Researcher: The target is thiamine pyrophosphokinase from Sphingobacterium.

Target sequence: MSSHHIVRERQEPALLITDIYSIDKELVGQLLEWSPTIVTDVNSYEAVTSQAYKVDIIFTPGLMDFPQEHVKAVIYEKNFIASALSYLIEEGYKAVNILGSGFDQTVLEYFAPMIDIVWLHHETRTIFVQSGFEKWMPAGDELFIGSVLNDLETSGLQAIGENHFRTIQDGFFRLEFSSPKYCLLTEKL

Starting binder: MTKREKKVREVLEKAERFANWYREEVRGGKPLSKEEAIRAIRAYAKGEGYSRRLRKKVIELYEKQNQ

Co-folded model of the target and the binder:
Amino acid sequence: MSSHHIVRERQEPALLITDIYSIDKELVGQLLEWSPTIVTDVNSYEAVTSQAYKVDIIFTPGLMDFPQEHVKAVIYEKNFIASALSYLIEEGYKAVNILGSGFDQTVLEYFAPMIDIVWLHHETRTIFVQSGFEKWMPAGDELFIGSVLNDLETSGLQAIGENHFRTIQDGFFRLEFSSPKYCLLTEKL
Amino acid sequence: MTKREKKVREVLEKAERFANWYREEVRGGKPLSKEEAIRAIRAYAKGEGYSRRLRKKVIELYEKQNQ
């Protein structure tokens, strides 16, 4: 079932694609099984449609022709990712899965307070979390913290390198820090 | 074993570790009913963000192993 109505799409994360090849094809297939609203830029459109997936929204710097009549075109001026995230927020989306890289990742940090972001690239998953974050994980799993944190305290984690941690036991780990408001937490897929 | 089948098994193994943690820390070590175990497995898989289809396959595997 394809979700073409804005009201229905608020229940499911949008899928924003900048590089469909950046994670394993099986995992891409899992993301697409529940028919999310698919958003691309002009550079990714052909790769996504070549896999026989229907693109719902394309972001373009100017008017252009494209082969599918059902695709909504949105014109942007400078920054595709910022424009796409702003659009999704205005349309009432509460969450987005971003597949790929090739953009300034600090843009994601700026938007983290406004929309739930899951960033998937290079066989990793990154989320944005606030101090006090807890998650249950089995012992021995590894995490990376991509932010510079002041006064970082952890429970349930063992430091095994710079910004690199391993869970100590089956159970909840917890992060506490004074700044910044959001940090990047990455785990392997 | 296919990559998909390997993923289902991997997820189930972690979800069963979560269910056992829940049994020990929340239920005082009392056995979980089959329904309680399935709810724990589903909650773990949902919290990890797996698709509905993958979560269904994980639960199906659990049920086959615990007939």

Modeller: All structures and binding outcomes here are computed predictions, not measurements.

Researcher: Were the binder to carry K7I+L54S, in helices 1 and 3, how would it fare?

Modeller: The starting binder has no reliable placement on the target, so its residues have no assignable contacts. The variant likely fares worse. It lacks a reliable placement too, leaving the drop unexplained.

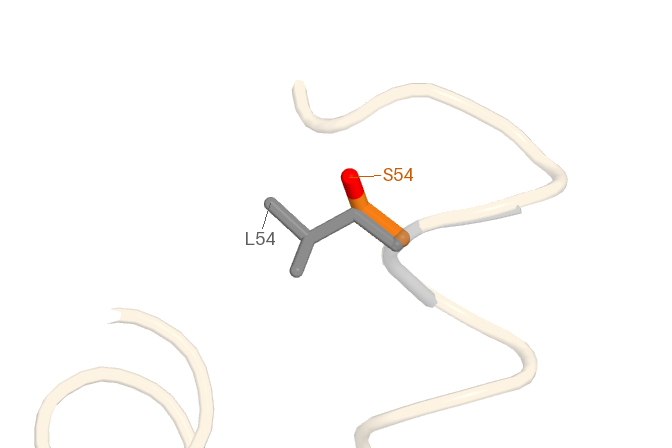
Binder L54S, with the old binder overlaid on the new pose; close-ups show old side chains gray, new ones orange and any target residues blue. In every panel, a dashed line is a polar contact in that particular model; only those that persist from model to model count as bonds in the text.

Researcher: Is K3R+F18R+E48R+R53V, spanning all three helices, expected to enhance or reduce affinity?

Modeller: It is expected to reduce it, with no dependable contacts before or after.

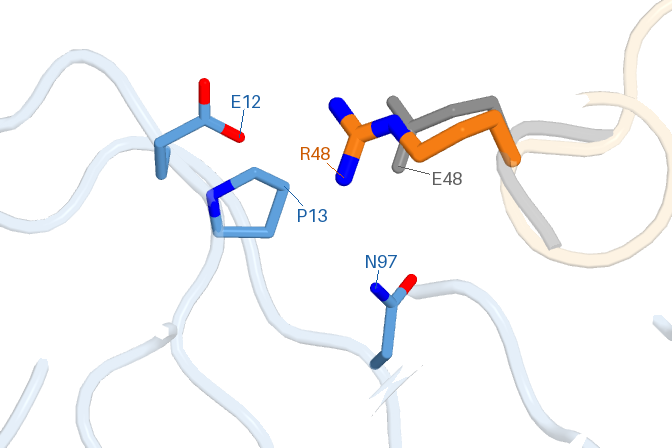
Binder E48R with target E12, P13 and N97, the old binder overlaid on the new pose.

Researcher: Can K3G+R17A+F18M+R53E, in helices 1 and 3, be regarded as beneficial?

Modeller: No, it is predicted to be detrimental. Where the binder sits remains uncertain.

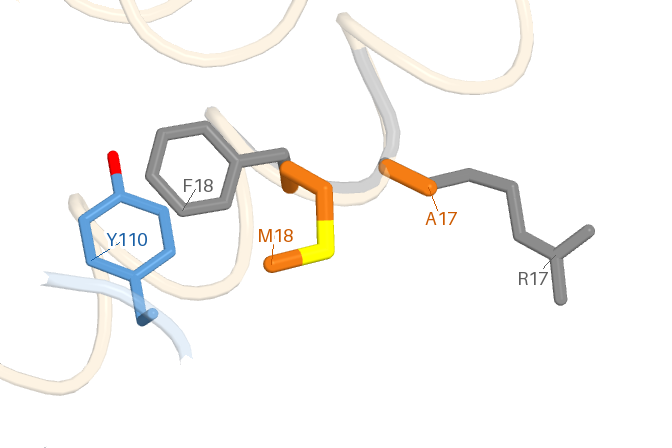
Binder R17A+F18M with target Y110, the old binder overlaid on the new pose.

Researcher: Does R17Y+S51T, in helix 1 and the loop before helix 3, bind more strongly or more weakly?

Modeller: More weakly, by prediction, again without a trustworthy interface to interpret.

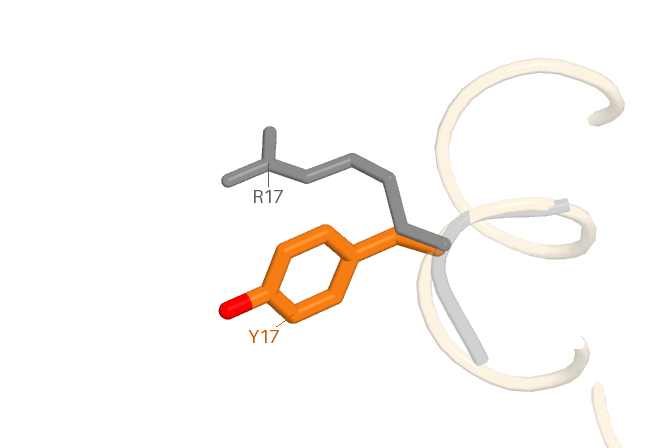
Binder R17Y, the old binder overlaid on the new pose.

Researcher: How would K7R+R53N, in helices 1 and 3, fare?

Modeller: Likely worse, with the docking still unresolved. The starting design remains the running best.

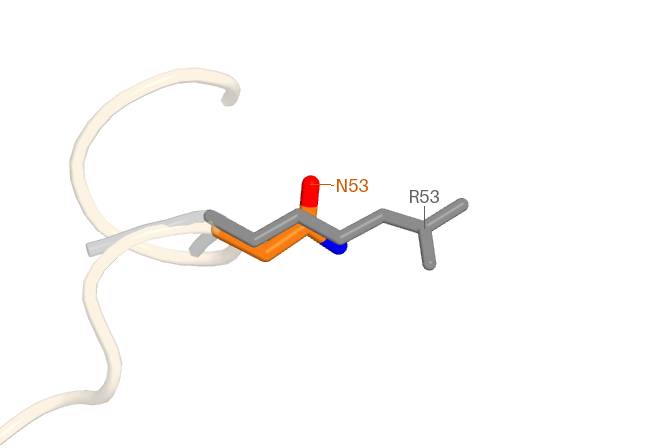
Binder R53N, the old binder overlaid on the new pose.

Researcher: Is A37V+S51G+R55I+K56Q, across helix 2, the loop and helix 3, expected to enhance or reduce affinity?

Modeller: It is expected to enhance it greatly, and becomes the running best. The binder now has a defined position, with G51 grazing target Q30, E33 and W34, while V37, I55 and Q56 make no lasting contact. Glycine may let the loop approach that target helix, but no single replacement can be credited.

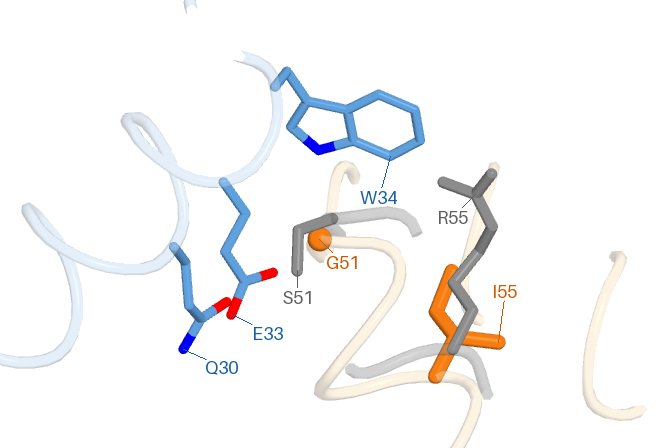
Binder S51G+R55I with target Q30, E33 and W34.

Researcher: Is A40L+K46I, in helix 2, beneficial?

Modeller: Neither old residue steadily touches the target. The pair is predicted to be beneficial and is carried forward. The new residues make no steady contact either, so the interface doesn't explain the gain.

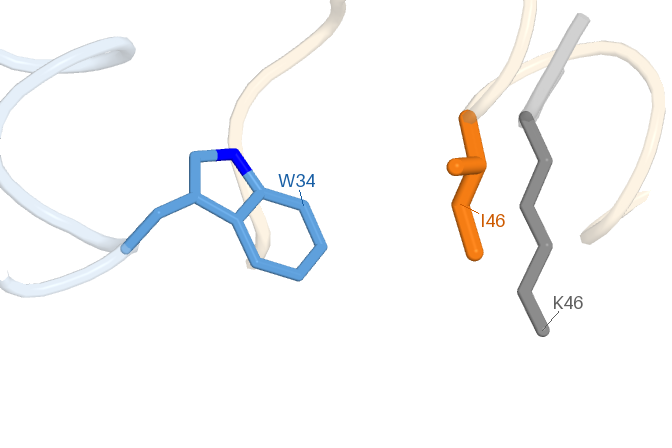
Binder K46I with target W34.

Researcher: Is K14R+L54F a stronger or weaker binder than the running best?

Modeller: Binder K14, in helix 1, rests against target P138 and forms a salt bridge with target D141. Binder L54, in helix 3, brushes target Q30. The variant is predicted to be about on par and is not kept.

Binder R14 preserves both interactions, suggesting that either long, positive side chain serves. Binder F54 packs against target Q30, while binder R17 loses its hydrogen bond to the backbone of target A139.

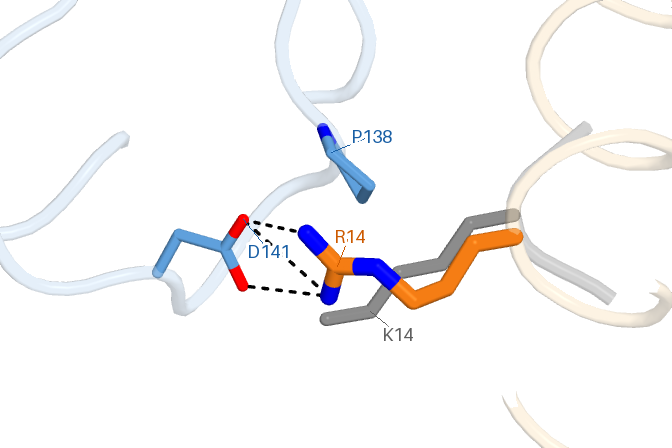
Binder K14R with target P138 and D141.

Researcher: How would the binder fare with E48Q+I55H?

Modeller: Binder E48, in helix 2, forms salt bridges with target R125 and K135, and its backbone hydrogen-bonds to that arginine. It also lies near the like charge of target E187. Binder I55 has no stable contact. The variant is likely far worse.

Binder Q48 only skims target R125, K135, W136 and E187. Removing the charge that pairs with two basic residues is a plausible cause, though binder H55, still without steady contact, could disturb the fold.

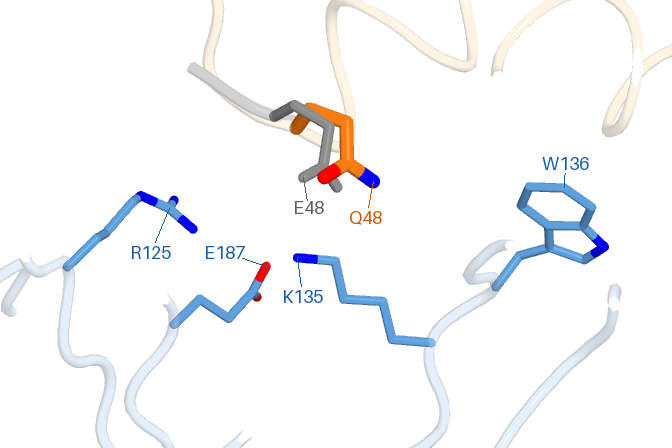
Binder E48Q with target R125, K135, W136 and E187.

Researcher: Is R17Y+W21L+Y44V+R52N expected to enhance or reduce affinity?

Modeller: In helix 1, binder R17 hydrogen-bonds to the backbone of target A139 and both packs and pairs charges with target D170, while binder W21 lies against target W136, G171 and F172. Binder Y44, in helix 2, also meets target W136. Binder R52, in helix 3, leans on target W34 and makes a backbone hydrogen bond to target E33.

Affinity is expected to fall sharply. The binder can no longer be placed reliably. Smaller aliphatic side chains may fail to cover the target's aromatic patch, but this trial cannot separate the four replacements.

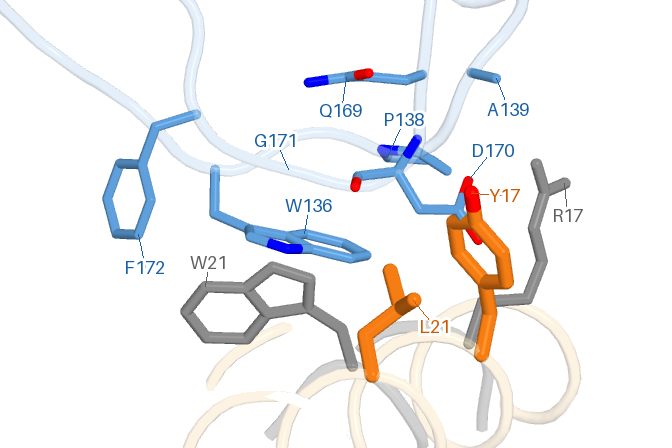
Binder R17Y+W21L overlaid on the earlier pose, with target residues including W136, A139, D170 and F172.

Researcher: Can G51S+I55A be regarded as beneficial?

Modeller: In the running best, the backbone of binder G51 hydrogen-bonds to target Q30, and binder I55 has no steady partner on the target. The pair is predicted to be strongly detrimental.

Binder S51 packs against target Q30 and hydrogen-bonds to target E33. However, binder R52 and R53 lose their backbone bonds to that glutamate, and binder R17 loses its bond to target A139. Even a small side chain may displace the loop, although I55A could contribute.

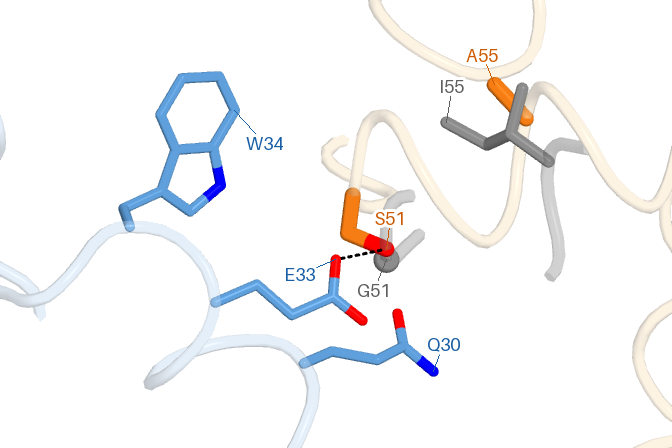
Binder G51S+I55A with target Q30, E33 and W34.

Researcher: Is K14H+E48K stronger or weaker?

Modeller: Binder K14 pairs with target D141, and binder E48 with target R125 and K135. The variant is predicted to be much weaker.

Those salt bridges disappear, as does the bond from binder R17 to target A139, though binder H14 still touches target P138. Binder K48 gains a bridge to target E187 but sits near the positive target K135. The new pairing probably cannot offset the losses and repulsion.

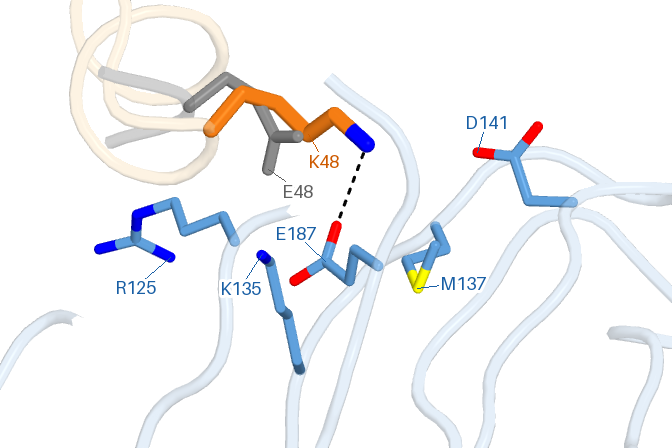
Binder E48K with target R125, K135, M137, D141 and E187.

Researcher: How would R17N+W21V fare?

Modeller: Binder R17 engages target A139 and D170, and binder W21 covers target W136, G171 and F172. The variant is likely far worse, and has no dependable placement. Short, neutral asparagine cannot form a salt bridge, and valine offers much less surface than tryptophan. Either loss, or both, could be responsible.

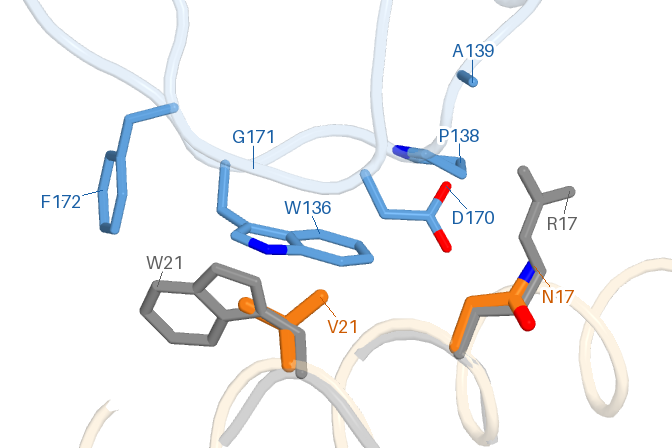
Binder R17N+W21V overlaid on the earlier pose, with target residues including W136, D170, G171 and F172.

Researcher: Is R27N+K57E expected to enhance or reduce affinity?

Modeller: Binder R27, in a loop, and K57, in helix 3, make no persistent target contact. The pair is expected to enhance affinity and joins the running best. Neither new residue makes one either. Lowering the binder's positive charge might help, but the contacts offer no explanation.

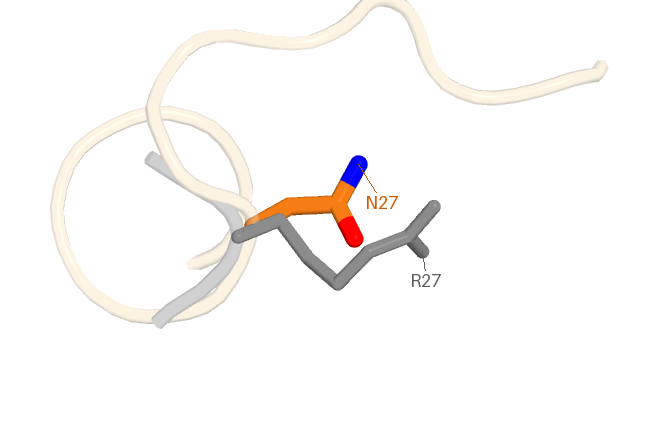
Binder R27N in close-up.

Researcher: Is F18Y+E48N+G51S+R53L beneficial?

Modeller: Binder F18, in helix 1, lies against target W136. Binder E48 bridges target R125 and K135, and binder G51 bonds to target Q30. Binder R53, in helix 3, holds target E33 through packing, a salt bridge and a backbone hydrogen bond. The combination is predicted to be highly detrimental.

Binder Y18 keeps the aromatic contact, but N48 has only a hydrogen bond to target K135, and binder L53 merely packs against target E33. Binder S51 again meets target Q30 and E33. Elsewhere, binder R4 gains packing against target E26, while binder R52 loses its backbone bond to target E33. Target W34 loses both a backbone bond from binder Y50 and the packing that binder I46 provides in the running best. Lost charge pairs and a shifted loop are plausible causes.

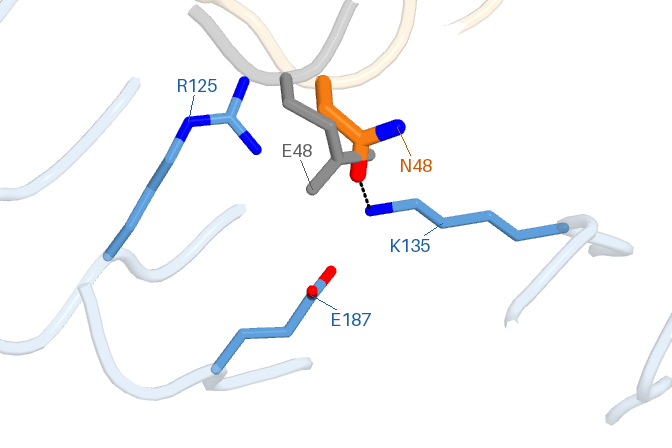
Binder E48N with target R125, K135 and E187.

Researcher: Which design is best overall?

Modeller: The one combining A37V+S51G+R55I+K56Q, A40L+K46I and R27N+K57E. It has a confidently modelled interface and is predicted to bind far better than the start.

Final binder: MTKREKKVREVLEKAERFANWYREEVNGGKPLSKEEVIRLIRAYAIGEGYGRRLIQEVIELYEKQNQ

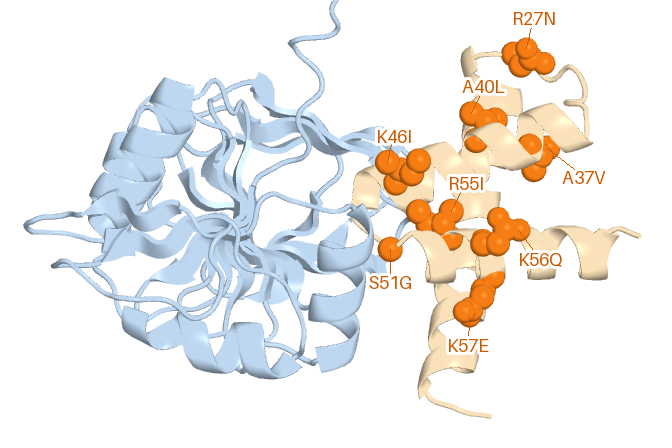
The final complex, with the target pale blue, the binder pale orange and side chains that differ from the start as orange spheres.

Researcher: What does this target want from a binder?

Modeller: The predictions favor aromatic side chains at binder positions 18, 21 and 44, around target W136. They favor matched charges: binder R4 with target E26, lysine or arginine at 14 with target D141, binder R17 with target D170, binder E48 with target R125 and K135, and binder R53 with target E33. Glycine at binder position 51 appears to let the backbone of residues 50 to 53 bond to target Q30, E33 and W34, with binder I46 and R52 packing against that tryptophan.

They argue against shrinking binder R17 and W21 together, neutralizing or reversing binder E48, and adding a side chain at 51. Binder I55 may also matter indirectly. Because the replacements come in groups, each single-position preference remains an inference.